Design review of a nanobody against glutaredoxin

The target is glutaredoxin: MTQNDVMIYSLSTCSHCKSTKRLLNECSVAYDFVDVDLTTGDERKAILDDIKKINPNCTFPTIKINDRVIVGYKEQEIREALGIS

The starting nanobody, numbered sequentially like the target, is: DVQLVESGGGSVQAGGSLRLSCAASGRTFSIDGAAWFRQAPGKEREFVVAIDLSDGSTSYADSVKGRFTISVDNAKDTVYLQMNSLKPEDTAVYYCAAEDKIGGRRRSYGYWGLGTQVTVSS

Computed backbone of the complex, before any changes:
């Protein structure tokens, strides 16, 4: 359980998405991500469908840490979900 | 594929300087971020500095601010780390890492070099 399963659904130009990535980088936390605005076609549709399952409003960033979903850049919530202070 | 090779490590007295290089090869046109991490024996790998290649913005660990500077030579596909005012606690293996934007889902810093040793003596 020392590894977190982190996924960030983001837009490449979104400042809150960049802030989320920056926070994780500075804490040496590895994550998966997708910049949805850089995807197209069936791949984009599949990703948007995945987002809507955990965030019906489909807003960015949508952050999944293990089983927890955080919508928007909420530094303290992100730190709590990662088990860091 | 992207390959990263670090160089410029070595031994230096406290207060000295070193410049690390990270040469990238392969699909370098897909790289949109680069970073340096370091790992001392018995410790977890820690963040040193990152640069966003799309806008040039940088982020430094508090422990190196004012002493270390990241820079990029796009013509040579090379990232540099200038390390000044070195301290014994900077002793570590330094790793170059890169993030690409090819493919939908990506791993943060999916490409890593093998590392270069930096040793700072008092």
């Amino acid at each position: 359980m020392t590894q977190n399963d982190v996924m960030i659904y983001s837009l490449s130009t979104c400042s809150h998405c960049k802030s989320t990535k920056r926070l994780l980088n500075e804490c040496s936390v590895a994550y998966d991500f997708v910049d949805v605005d850089l995807t197209t076609g069936d791949e984009r549709k599949a990703i948007l469908d995945d987002i809507k399952k955990i965030n019906p409003n489909c807003t960015f960033p949508t952050i999944k840490i293990n089983d927890r979903v955080i919508v928007g850049y909420k530094e303290q919530e992100i730190r709590e979900a990662l088990g860091i202070s | 594929d992207v390959q990263l090779v670090e160089s410029g490590g070595g031994s230096v007295q406290a207060g000295g300087s070193l410049r690390l290089s990270c040469a990238a090869s392969g699909r370098t046109f897909s790289i949109d971020g680069a970073a340096w991490f370091r790992q001392a024996p018995g410790k977890e790998r820690e963040f040193v500095v990152a640069i966003d290649l799309s806008d040039g913005s940088t982020s430094y660990a508090d422990s190196v601010k004012g002493r270390f500077t990241i820079s990029v030579d796009n013509a040579k596909d090379t990232v540099y780390l200038q390390m000044n005012s070195l301290k014994p606690e900077d002793t570590a293996v330094y790793y170059c890492a890169a993030e690409d934007k090819i493919g939908g889902r990506r791993r943060s810093y999916g490409y890593w070099g093998l590392g270069t040793q930096v040793t700072v003596s008092s």

All structures and effects on binding described here are a model's predictions, and none has been measured.

Round 1 changes Asp52 to Asn and Asp55 to Pro in the binder's CDR2. Asp52 only grazes the target's Lys18, while Asp55 forms a salt bridge with it. Once both substitutions are introduced, the nanobody becomes a weaker predicted binder. It has no reliable pose, so the lost charges cannot be weighed against the backbone constraint of proline.

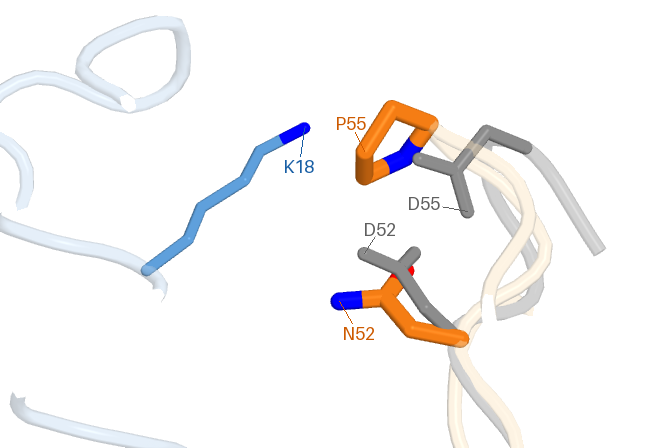
Asp52 to Asn and Asp55 to Pro near Lys18, overlaid on the earlier pose, with old side chains gray, new ones orange and target residues blue. Each close-up shows one of several predicted models, with close polar atoms joined by dashes; the text counts only contacts that most of the models share.

Round 2 changes Glu99 to Met and Gly104 to Met in CDR3. Glu99 rests against the target's Phe33, and the backbone of Gly104 hydrogen-bonds to the target's helical Glu43. With this pair, the binder is expected to bind less avidly. No dependable pose emerges, and neither methionine can be singled out.

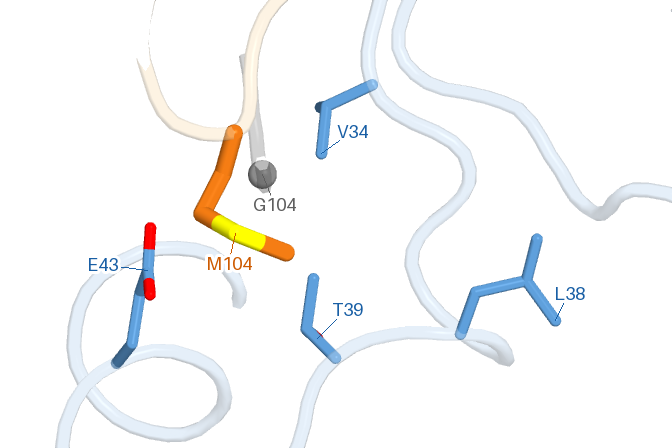
Gly104 to Met beside the target's Val34, Leu38, Thr39 and Glu43.

Round 3 changes Ser108 to Thr in CDR3. The serine pairs backbone to backbone with the target's strand residue Tyr31, packs against it and makes a further hydrogen bond to its backbone. The modelled interaction loses strength against the working design. The pose becomes uncertain, perhaps because a branched side chain crowds this close approach to the strand.

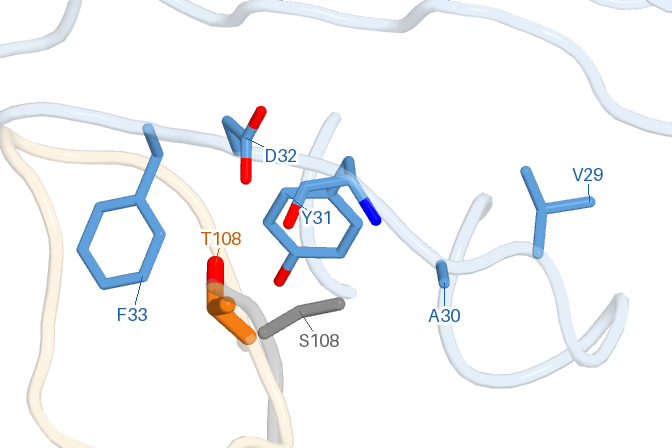
Ser108 to Thr, overlaid on the earlier pose, along the target's Val29 to Phe33.

Round 4 changes Gly104, with its backbone bond to the target's Glu43, to Asp. Predicted affinity turns out essentially unchanged, and the starting sequence remains the working design. The aspartate lies against the target's Thr39 and Glu43, where repulsion between the two acids may cancel the added contact.

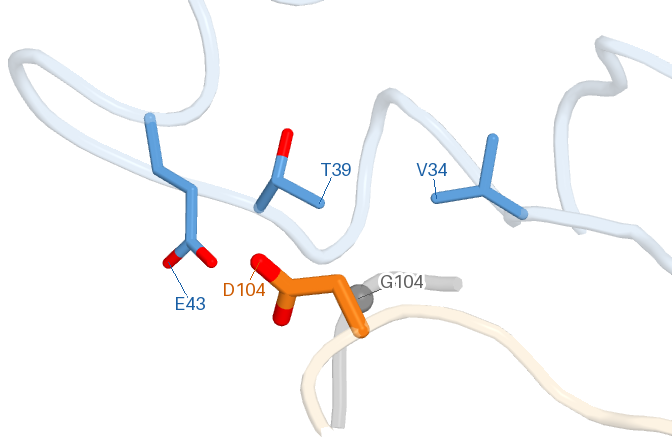
Gly104 to Asp beside the target's Val34, Thr39 and Glu43.

Round 5 changes Gly104 to Pro and Ser108 to Ala, the positions that hydrogen-bond to the target's Glu43 and Tyr31. The predicted interaction benefits, and both enter the working design. Pro104 trades the hydrogen bond for packing against the target's Glu43 and Ile47. Ala108 keeps the backbone pairing and packing with Tyr31, so the serine hydroxyl appears dispensable. The binder's Arg105 also gains contact with the target's Asp32. A stiffer loop and added nonpolar contact could explain the gain, though the credit cannot be divided.

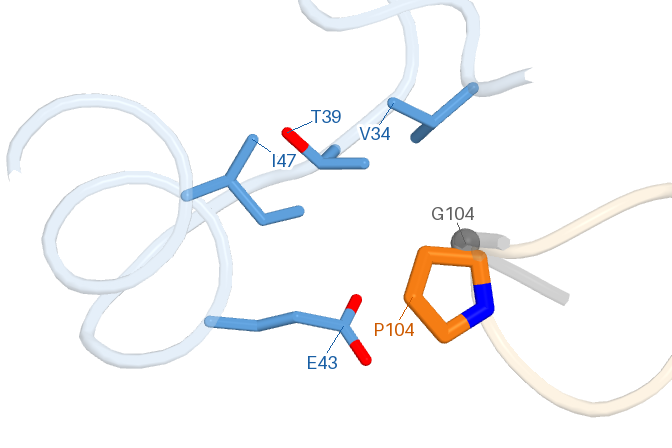
Gly104 to Pro among the target's Val34, Thr39, Glu43 and Ile47.

Round 6 changes Lys101 to Arg and Tyr109 to Leu in CDR3. Lys101 has no lasting contact with the target, while Tyr109 packs against and hydrogen-bonds to the target's Asn25. The pair is predicted to improve affinity, and both are carried forward. Arg101 likewise makes no lasting contact, and Leu109 settles on the target's loop residue Ser28. Elsewhere, the binder's Ser59 stops packing against the target's Arg22, and its Asp52 comes near the target's like-charged Asp35. These contacts do not readily explain the gain.

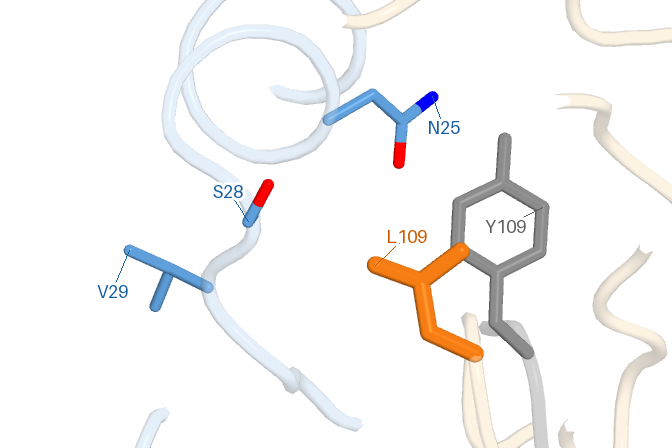
Tyr109 to Leu beside the target's Asn25, Ser28 and Val29.

Round 7 changes Arg107 to Ser and Leu109 to Ser in CDR3. Arg107 both packs against and forms a salt bridge with the target's Asp32, and Leu109 touches the target's Ser28. Once the serines are introduced, the nanobody becomes a much weaker predicted binder. No credible pose remains, plausibly because two short polar side chains replace neither the charge nor the packing.

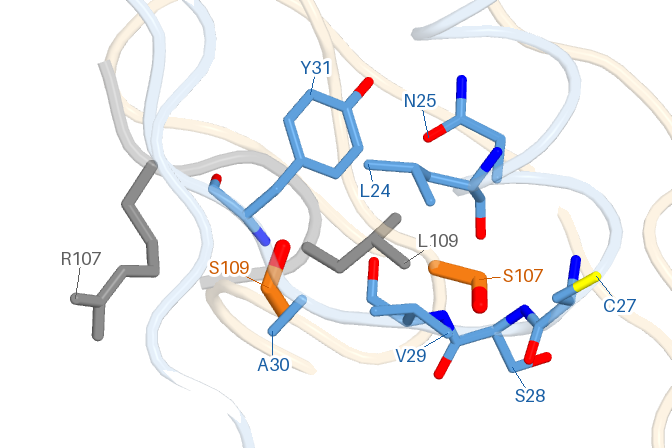
Arg107 to Ser and Leu109 to Ser, overlaid on the earlier pose, by the target's Leu24, Asn25 and Cys27 to Tyr31.

Round 8 changes Arg107, which sits against the target's Asp32, to Lys alone. With lysine, the binder may well bind less avidly, according to the prediction. The salt bridge survives but the packing on Asp32 goes, while the binder's Ser59 regains packing on the target's Arg22. Positive charge alone seems insufficient, and arginine's broad, flat guanidinium group probably fits better.

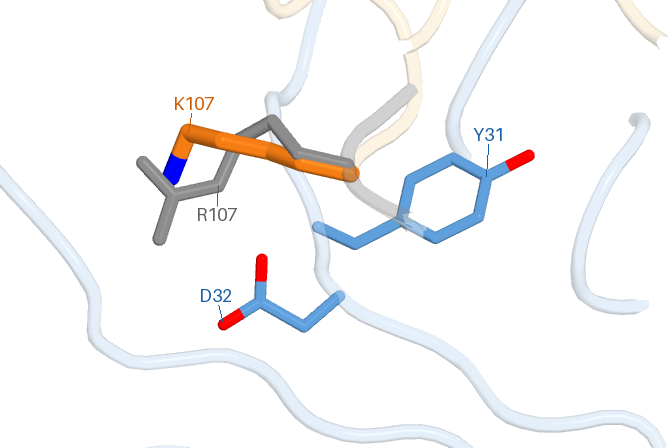
Arg107 to Lys beside the target's Tyr31 and Asp32.

Round 9 changes Ser59 to Arg in CDR2, where the serine hydrogen-bonds to the target's helical Arg22. The variant's computed interaction falls below that of the working design. Arg59 forms a salt bridge with the target's Glu26 but also presses against the like-charged Arg22. The binder's Phe47 loses contact with the target's Asn25, and its Arg105 loses a salt bridge to the target's Asp32. The new ion pair apparently does not repay the repulsion and disturbance.

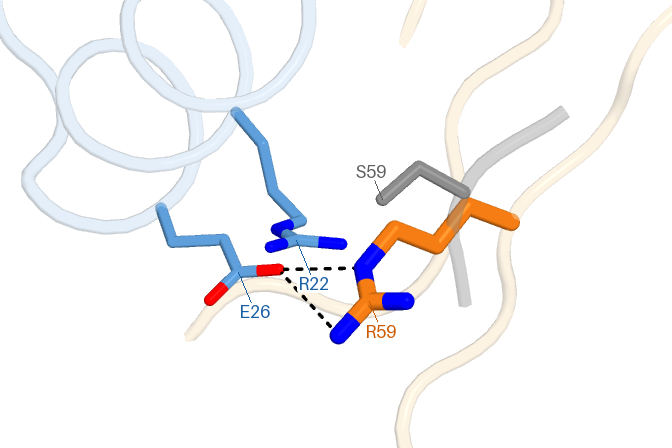
Ser59 to Arg beside the target's Arg22 and Glu26.

Round 10 changes Ser54 to Asp in CDR2 and returns Pro104 to Gly. Ser54 brushes the target's Asp35 and Leu38, and Pro104 lies against the target's Glu43 and Ile47. Predicted affinity turns out far lower. Asp54 puts a negative charge near Asp35, Gly104 only skims the target's Val34 and Glu43, and the binder's Arg105 lets go of the target's Asp32. Repulsion and a looser loop may both contribute.

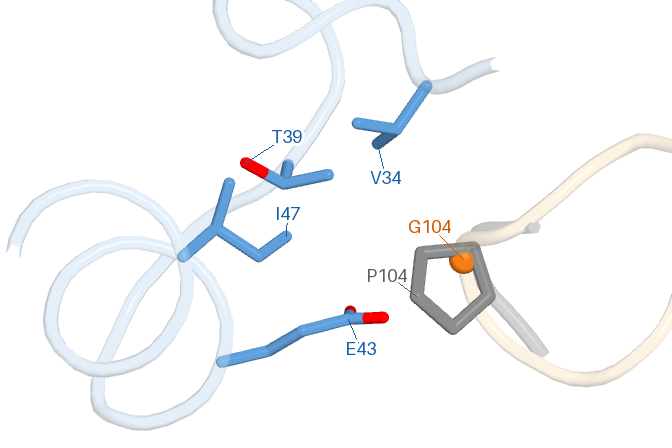
Pro104 to Gly among the target's Val34, Thr39, Glu43 and Ile47.

Round 11 changes Arg107 to Tyr and Ala108 to Lys, the binder's partners for the target's Asp32 and Tyr31. The modelled interaction suffers badly. No pose can be trusted, but removing a salt bridge while putting a long side chain at the backbone pairing is a likely cause.

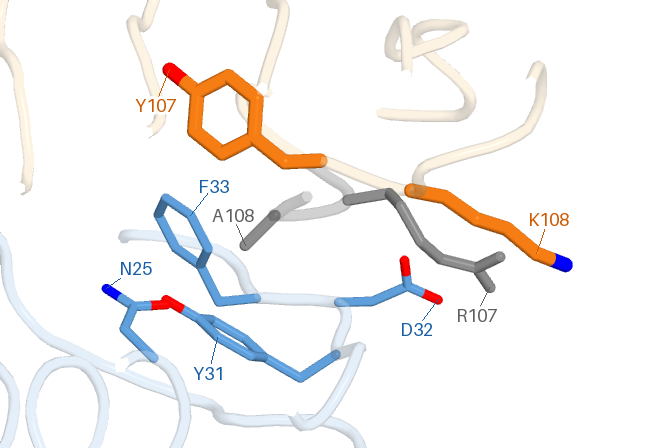
Arg107 to Tyr and Ala108 to Lys near the target's Asn25, Tyr31, Asp32 and Phe33.

Round 12 changes Gly110, a CDR3 residue with no persistent target contact, to Ala. This substitution is predicted to improve affinity greatly, and it joins the working design. Ala110 makes no persistent contact either, but the neighboring Leu109 now also reaches the target's Ala30. The effect is presumably indirect: alanine allows fewer backbone conformations than glycine and may hold the loop in its binding shape.

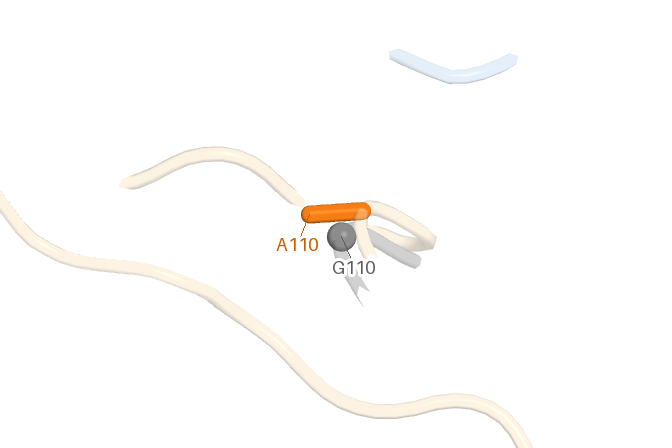
Gly110 to Ala, with no target residue close enough to be drawn.

Round 13 changes Arg106 to Gly and Leu109 to Asp in CDR3. Arg106 pairs backbones with the target's Phe33, packs against it and forms a salt bridge with the target's Asp35. Leu109 covers the target's Ser28 and Ala30. Once these are introduced, the nanobody becomes a far weaker binder in the model. Gly106 keeps only the backbone bond, and Asp109 hardly reaches the target's Asn25. The binder's Ser59 and Tyr60 also lose their hydrogen bonds to the target's Arg22. Backbone pairing seems to need side-chain support.

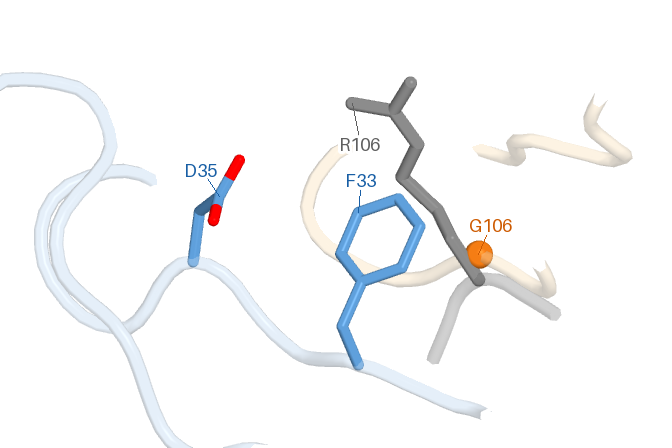
Arg106 to Gly beside the target's Phe33 and Asp35.

Round 14 changes Pro104, in contact with the target's Glu43 and Ile47, to Ala. With alanine, the binder is expected to bind much as before, and the working design keeps proline. Ala104 loses Ile47 but still packs against Glu43 and restores the backbone hydrogen bond to it, apparently an even trade.

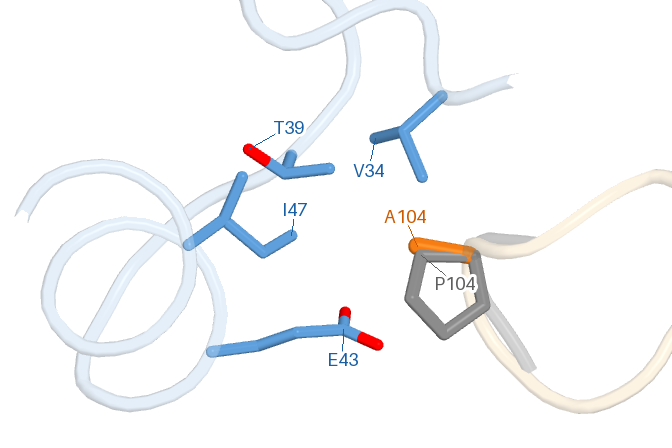
Pro104 to Ala among the target's Val34, Thr39, Glu43 and Ile47.

Round 15 changes Arg106 to Val and Ala108 to Leu, the two residues that pair backbones with the target's Phe33 and Tyr31. The predicted interaction loses a great deal of strength against the working design. The model finds no convincing pose. Valine cannot bridge to the target's Asp35, and leucine may be too large at 108, but the two effects are not separated.

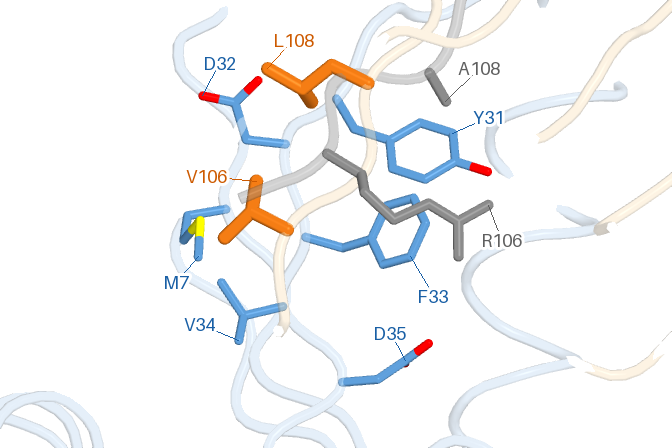
Arg106 to Val and Ala108 to Leu, overlaid on the earlier pose, by the target's Met7 and Tyr31 to Asp35.

Round 16 changes Pro104 to Gln and Arg107 to Val. The proline touches the target's Glu43 and Ile47, and the arginine holds the target's Asp32. Computed affinity turns out lower. Gln104 packs against the target's Thr39 and Glu43 and bonds to Glu43 through its backbone, while Val107 touches Asp32 without a salt bridge. Since 104 tolerates several residues, the missing charge is the likelier cause.

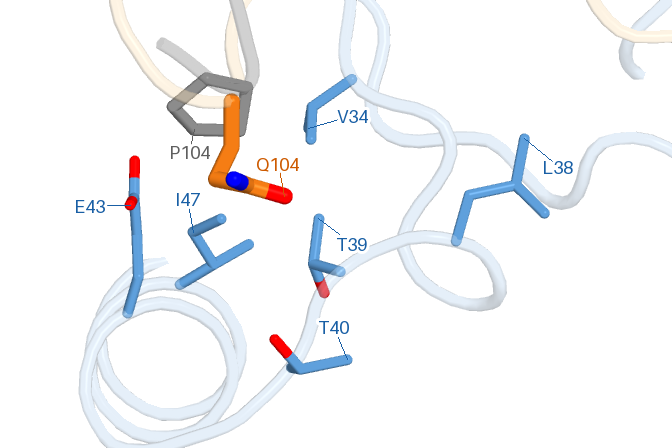
Pro104 to Gln near the target's Val34, Thr39, Glu43 and Ile47.

Round 17 changes Asp55 to Gly and Leu109 to Phe. Asp55 forms the salt bridge to the target's Lys18, and Leu109 rests on the target's Ser28 and Ala30. The predicted interaction is largely unaffected, and neither substitution is kept. Gly55 just brushes the target's Ser12, and Phe109 shifts onto the target's Asn25 and Tyr31. The binder's Asp62 gains a salt bridge to the target's Arg22, while its Glu99 leaves the target's Phe33. The Lys18 bridge thus seems expendable, at least when other contacts compensate.

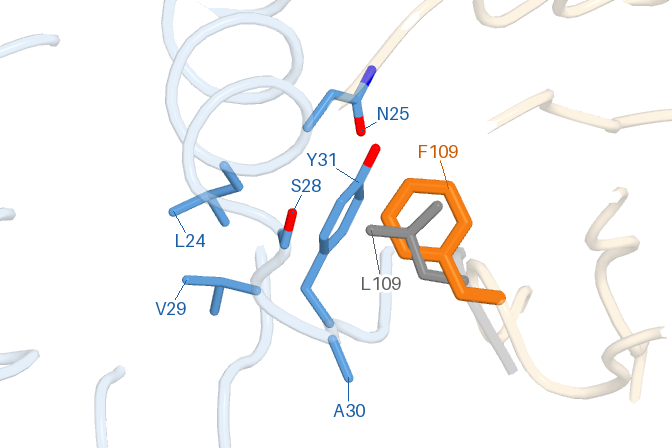
Leu109 to Phe near the target's Asn25, Ser28, Ala30 and Tyr31.

Round 18 changes Ser59 to Ile and Arg106 to Glu. Ser59 hydrogen-bonds to the target's Arg22, and Arg106 engages the target's Phe33 and Asp35. The pair is predicted to weaken affinity sharply. There is no reliable pose, but an acid facing Asp35 would be expected to repel it, and isoleucine cannot supply serine's side-chain hydrogen bond.

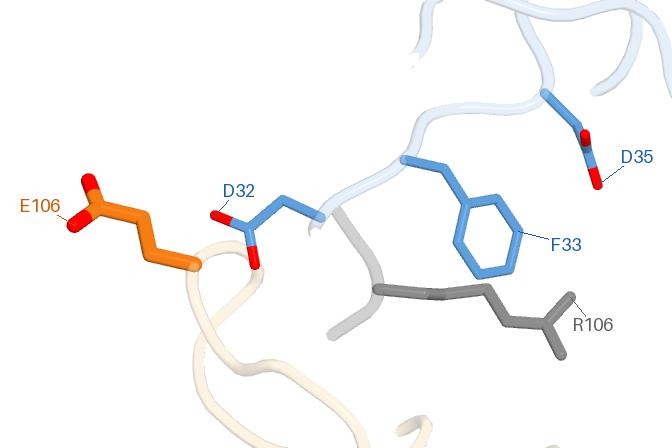
Arg106 to Glu, overlaid on the earlier pose, beside the target's Asp32, Phe33 and Asp35.

The best design overall comes from round 12 and carries Lys101 to Arg, Gly104 to Pro, Ser108 to Ala, Tyr109 to Leu and Gly110 to Ala. It is predicted to bind far better than the start, with a confidently modelled interface.

Its sequence is: DVQLVESGGGSVQAGGSLRLSCAASGRTFSIDGAAWFRQAPGKEREFVVAIDLSDGSTSYADSVKGRFTISVDNAKDTVYLQMNSLKPEDTAVYYCAAEDRIGPRRRALAYWGLGTQVTVSS

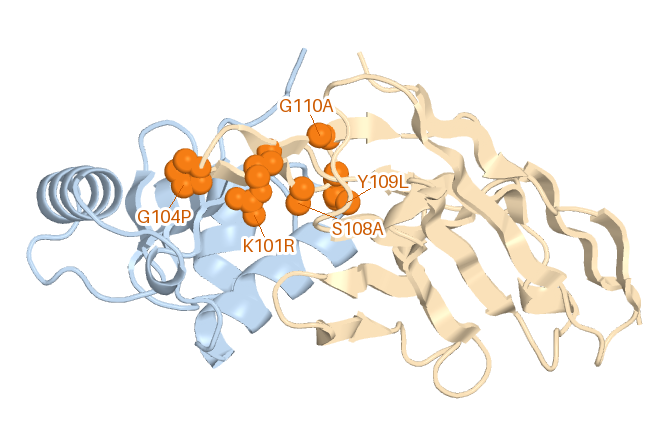
The whole final complex, with the target pale blue, the binder pale orange and side chains that differ from the start as orange spheres.

The predictions favor a CDR3 laid along the target's strand from Tyr31 to Asp35, with binder positions 106 and 108 pairing backbones with Phe33 and Tyr31. Arginines at 105, 106 and 107 answer the target's Asp32 and Asp35. Even lysine falls short at 107, whereas 106 is only tested in paired substitutions and 105 not at all. Position 108 suits a small side chain, 109 a hydrophobic one such as leucine, and 110 alanine over glycine. At 104, proline and alanine serve about equally against the target's Glu43.

Along the target's helix from Arg22 to Glu26, the favored design keeps its framework Phe37 and Phe47 for packing and the small, polar Ser59 for a hydrogen bond. The predictions argue against a positive charge beside the target's Arg22, additional acids near its Asp35, branched or bulky residues at binder position 108, and short polar ones at 109, although only the Arg22 warning and threonine at 108 rest on single substitutions.